# Reading a nanobody interface, substitution by substitution

The target is a nucleotidyltransferase substrate binding protein of the HI0074 family from Sulfurivirga, or possibly one domain of it.

Target sequence: MTDYSKLARALIHLRAQYDNWRTLPESTPALIREAVQESVIHRFETAWDALWKGLKRYLQDEVGLAEVPNGPNPILRLANENQLLPSSIDEWLYYARLRVQTAHDYSEQKAQEALEAMARFIADAEKLFSVLTGTTPDAYSPTR

Starting nanobody: EVQLVESGGGLVQAGGSLRLSCVASGIIFSLVTMAWYRQPPGNERDWVATIGRRSTRYADSVKGRFTVSRDNAKNTLYLQMNSLEPEDTATYYCWDALSQIWGQGTLVTVSS

The site combines helical target residues, including Tyr58, Glu62, Lys127 and Ser130 through Thr133, with loop residues such as Gln83 and Gly134. Numbering runs sequentially along each chain and follows no antibody scheme. All structures and binding effects here are computed, not measured, and may be mistaken.

Each trial is compared with the working design, the best so far. Substitutions are always in the binder.

## Trial 1

Is L98V worth pursuing?

Prediction: No, it binds worse. Leu98 in CDR3 rests against the target's Val131. With valine, no reliable binding arrangement emerges, perhaps because the shorter side chain cannot reach its hydrophobic partner.

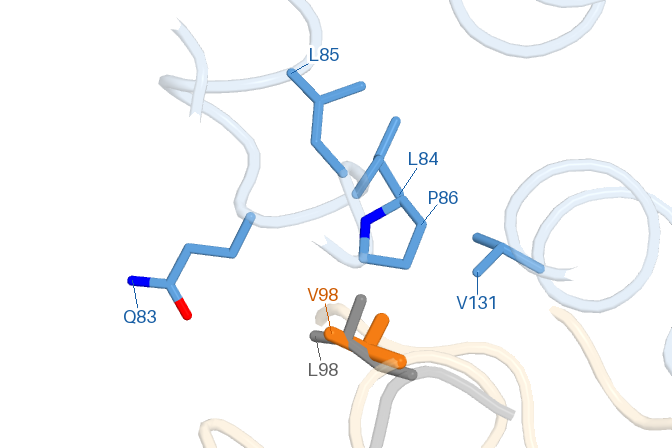
L98V near target Gln83, Pro86 and Val131, with the old side chain gray, the new one orange and target residues blue. In every panel, a dashed line is a polar contact in that particular model; some don't hold up in repeat predictions, and the text doesn't count them.

## Trial 2

Do G52T and W95H together send binding up, down or leave it flat?

Prediction: Flat. In CDR2, Gly52 only grazes the target's Glu62, whereas threonine hydrogen-bonds to it. In CDR3, Trp95 lies against target Ser130 and Gly134, while histidine just brushes Ser130. The separate effects cannot be read from this pair, and neither substitution is kept.

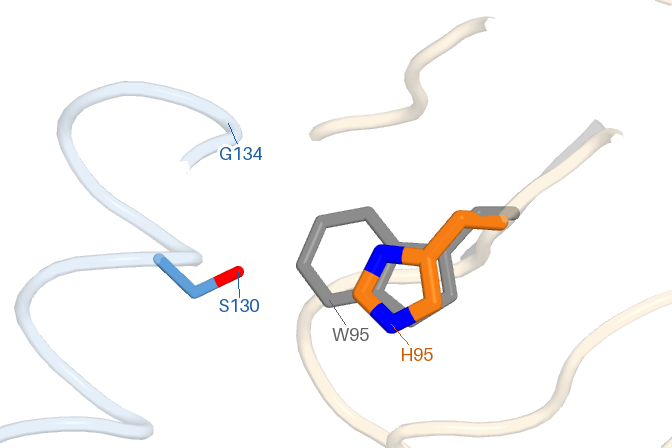
W95H beside target Ser130 and Gly134.

## Trial 3

What happens to affinity with Q100Y?

Prediction: It falls sharply. Gln100 in CDR3 lightly touches the target's Lys127 and Ser130. The tyrosine variant has no dependable placement, suggesting that a rigid ring fits this polar spot poorly.

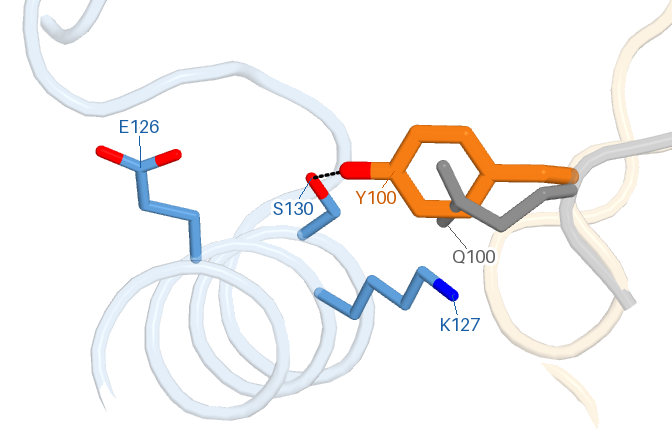
Q100Y near target Glu126, Lys127 and Ser130.

## Trial 4

Does L31Y bind more tightly or more loosely than the working design?

Prediction: More loosely. Leu31 in CDR1 has no consistent target contact, and the tyrosine variant cannot be placed with confidence. The contacts leave this loss unexplained.

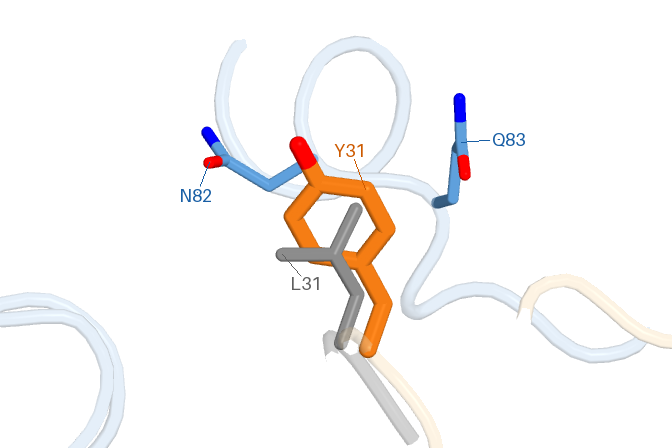
L31Y near target Asn82 and Gln83.

## Trial 5

Could G52T with S99N cost the binder some grip?

Prediction: No, the grip tightens. Where glycine scarcely meets the target, Thr52 presses against its Tyr58 and hydrogen-bonds to its Glu62. CDR3 position 99 makes no lasting contact as serine or asparagine. Elsewhere, hydrogen bonds disappear between binder Thr33 and target Tyr58, and between the binder's Arg53 backbone and Glu62.

Threonine's hydroxyl and methyl plausibly suit this acidic and aromatic patch, but neither substitution is tested alone. Both enter the working design.

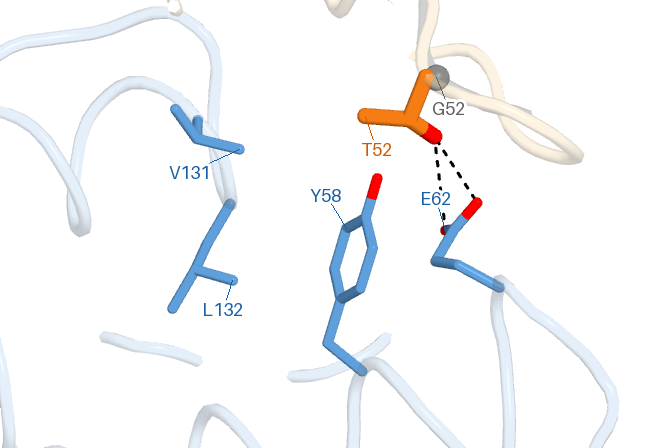
G52T among target Tyr58, Glu62, Val131 and Leu132.

## Trial 6

Is combining R54I and Y58L a good or bad idea for binding?

Prediction: Bad; binding drops steeply. Arg54 in CDR2 lies against the target's Glu62, with hydrogen bonds involving both residues' backbones. The binder's own Tyr58, also in CDR2, has no stable target contact. The variant yields no trustworthy complex, and either substitution could be responsible.

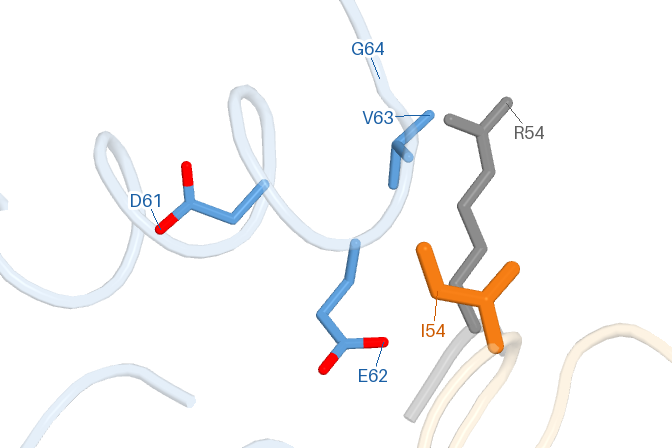
R54I near target Asp61, Glu62, Val63 and Gly64.

## Trial 7

Is R54M worth pursuing?

Prediction: No, it binds worse. Methionine keeps the backbone hydrogen bond and packing with target Glu62, but loses arginine's bond to that residue's backbone. A greasy side chain may be ill-suited to these acidic surroundings.

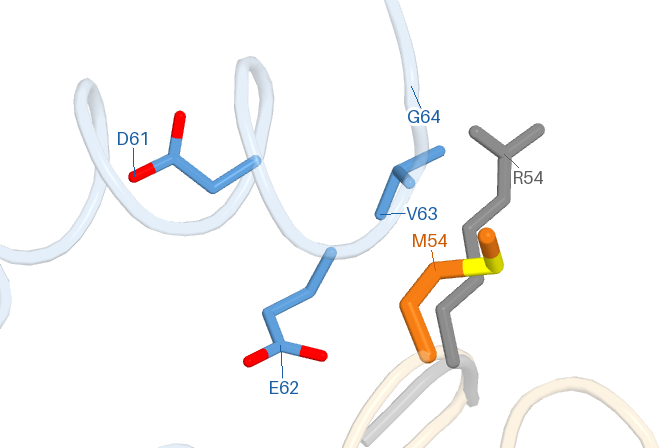
R54M near target Asp61, Glu62, Val63 and Gly64.

## Trial 8

Up, down or flat: how does R54G affect binding?

Prediction: About flat. Glycine retains only its backbone hydrogen bond to target Glu62, and binder Gln100 loses a hydrogen bond to target Ser130. Arginine's side chain thus appears dispensable, so methionine's cost more likely comes from what it adds than from what it removes. Arg54 stays.

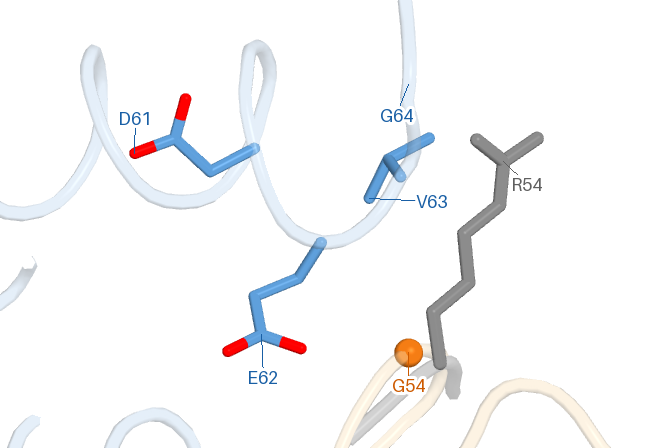
R54G near target Asp61, Glu62, Val63 and Gly64.

## Trial 9

What happens to affinity when T50Q is introduced?

Prediction: It falls a long way. Thr50 in CDR2 hydrogen-bonds to the backbone of target Thr133 and nestles against Thr133 and Gly134. Glutamine leaves the binding arrangement uncertain, possibly because it is too long to sit so near the target's main chain.

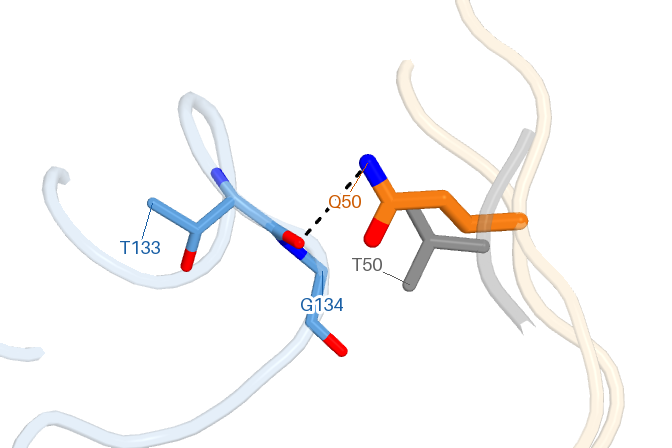
T50Q beside target Thr133 and Gly134.

## Trial 10

Do T33N and T52K together make binding tighter or looser?

Prediction: Much looser. Thr33 in CDR1 touches target Val131 and hydrogen-bonds to its backbone, while Thr52 engages target Tyr58 and Glu62. The variant has no convincing fit. Lysine could in principle pair with glutamate, but may be too long here; asparagine's share of the loss is unknown.

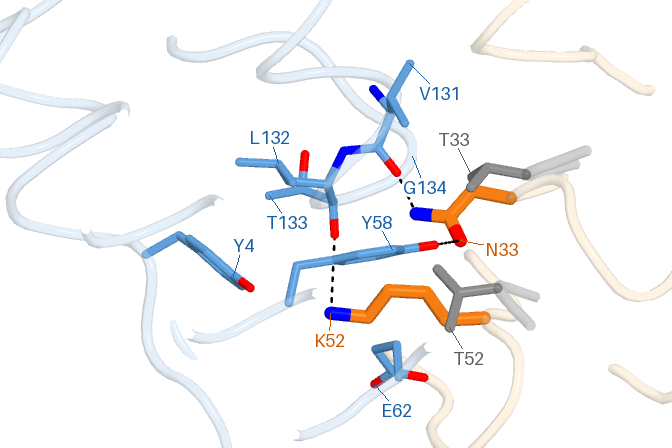
T52K and T33N with target Tyr58, Glu62, Val131 and Thr133.

## Trial 11

Could L31Q with L98D weaken the grip?

Prediction: Yes, severely. In the working design, Leu31 now meets target Gln83, and Leu98 lies against target Pro86 and Val131. The variant cannot be reliably positioned. Burying aspartate against nonpolar residues is probably costly, though L31Q may contribute too.

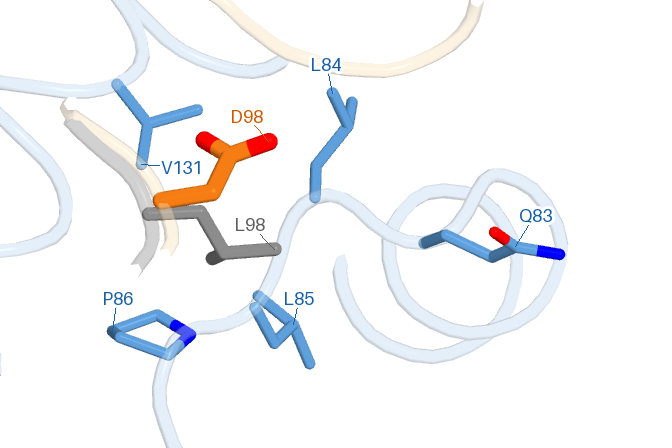
L98D laid onto the earlier design's pose, near target Gln83, Pro86 and Val131.

## Trial 12

Is R57H a good or bad idea for binding?

Prediction: Bad, by a wide margin. Arg57 in CDR2 hydrogen-bonds to the backbones of target Thr133 and Ser141 and leans on Thr133 and Tyr140. Histidine gives no dependable complex, perhaps for lack of arginine's reach and multiple hydrogen-bond donors.

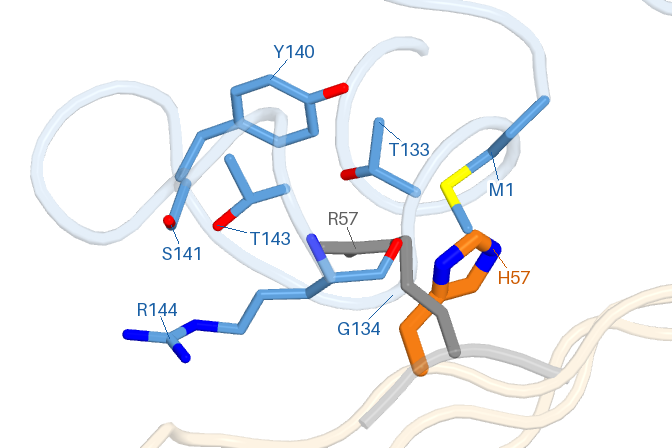
R57H near target Thr133, Tyr140 and Ser141.

## Trial 13

Is Q100S worth pursuing?

Prediction: No, it binds far worse. Gln100 now rests on target Lys127 and hydrogen-bonds to Ser130, while serine holds no steady contact. Since tyrosine also fares badly, the position seems to need both reach and flexibility.

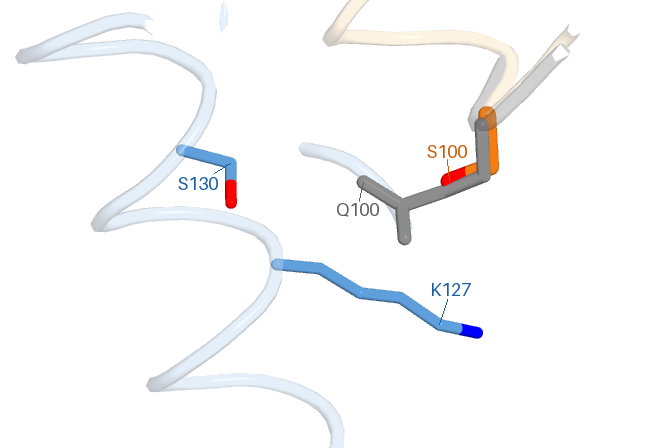
Q100S near target Lys127 and Ser130.

## Trial 14

Does T50S send binding up, down or leave it flat?

Prediction: Up, substantially. Serine keeps threonine's hydrogen bond to the target's Thr133 backbone and its contact with Gly134, but no longer packs against Thr133.

Nearby, binder Trp47 gains contact with target Ala139, Thr52 meets Thr133, and the Arg53 backbone regains its bond to Glu62. Binder Tyr37 loses its bond to the Gly134 backbone, and Arg57 loses its Thr133 backbone bond and Tyr140 packing. Removing a methyl may let the surfaces settle together, consistent with the larger glutamine faring poorly. Ser50 joins the working design.

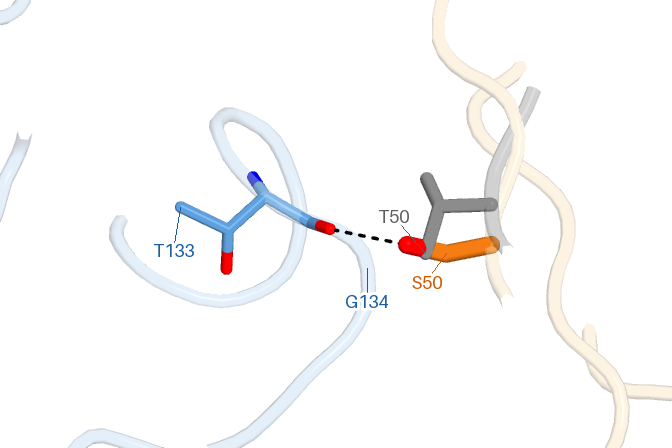
T50S beside target Thr133 and Gly134.

## Trial 15

What happens to affinity with S50I and T52S together?

Prediction: It falls heavily, and no credible arrangement emerges. Isoleucine adds bulk and removes the hydroxyl where Ser50 bonds to the target's Thr133 backbone. Serine strips the methyl from Thr52, which contacts target Tyr58, Thr133 and Glu62. Crowding at position 50 would fit the earlier trials, but the two effects are not separated.

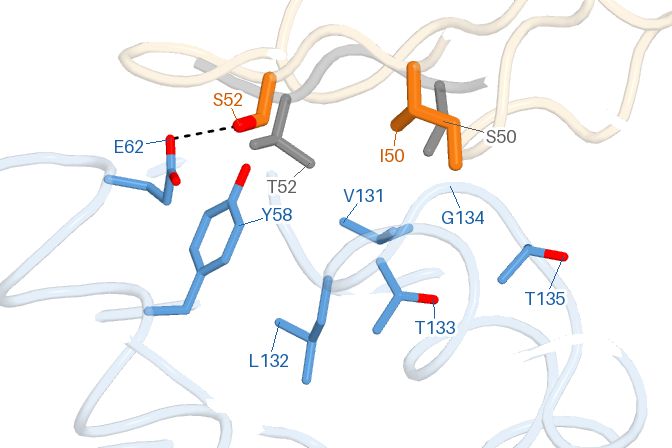
T52S and S50I with target Tyr58, Glu62, Thr133 and Gly134.

## Trial 16

Does W95H bind more tightly or more loosely than the working design?

Prediction: More tightly. Trp95 sits against target Ser130, which histidine only skims. However, framework residues Tyr37 and Trp47 both gain hydrogen bonds to the target's Gly134 backbone, and binder Ala97 gains contact with Val131, while Leu98 leaves Pro86. The smaller ring may let its neighbors approach.

His95 is kept. It brought no net gain alongside G52T in trial 2, so its value may depend on the surrounding sequence.

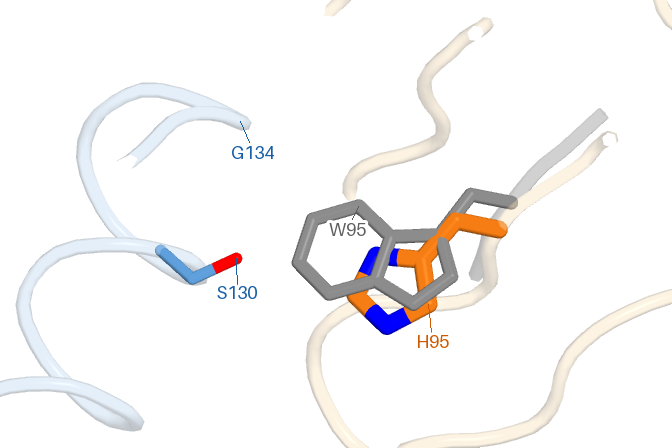
W95H beside target Ser130 and Gly134.

## The resulting design

The best design carries T50S, G52T, W95H and S99N. It is predicted to bind far better than the starting nanobody, with a confidently modelled interface.

Final sequence: EVQLVESGGGLVQAGGSLRLSCVASGIIFSLVTMAWYRQPPGNERDWVASITRRSTRYADSVKGRFTVSRDNAKNTLYLQMNSLEPEDTATYYCHDALNQIWGQGTLVTVSS

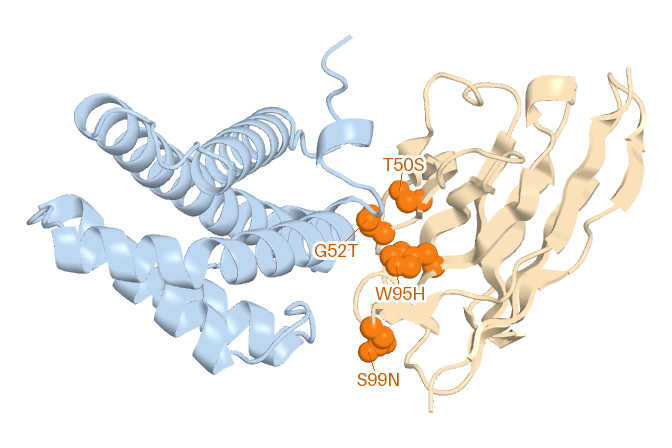
The final complex, with the target pale blue, the binder pale orange and side chains that differ from the start as orange spheres.

## What this target wants

The predictions favor hydrogen bonds to the target's backbone from Val131 to Gly134, supplied by binder Thr33, Tyr37, Trp47 and Ser50. Position 50 does best with a small hydroxyl side chain, and histidine is preferred to tryptophan at 95 in this setting.

Target Glu62 is a second anchor, held by Thr52, Ser55 and the backbones of binder residues 53 and 54. Position 54 tolerates arginine or glycine better than methionine. The predictions also favor leucine at 98 against target Val131, a flexible glutamine at 100 beside Lys127, and a long arginine at 57, which ends up against target Met1, Thr2 and Tyr4.

They argue against bulk at 50, hydrophobic replacements at 54, tyrosine at 31 or 100, and shorter side chains at 57, 98 or 100.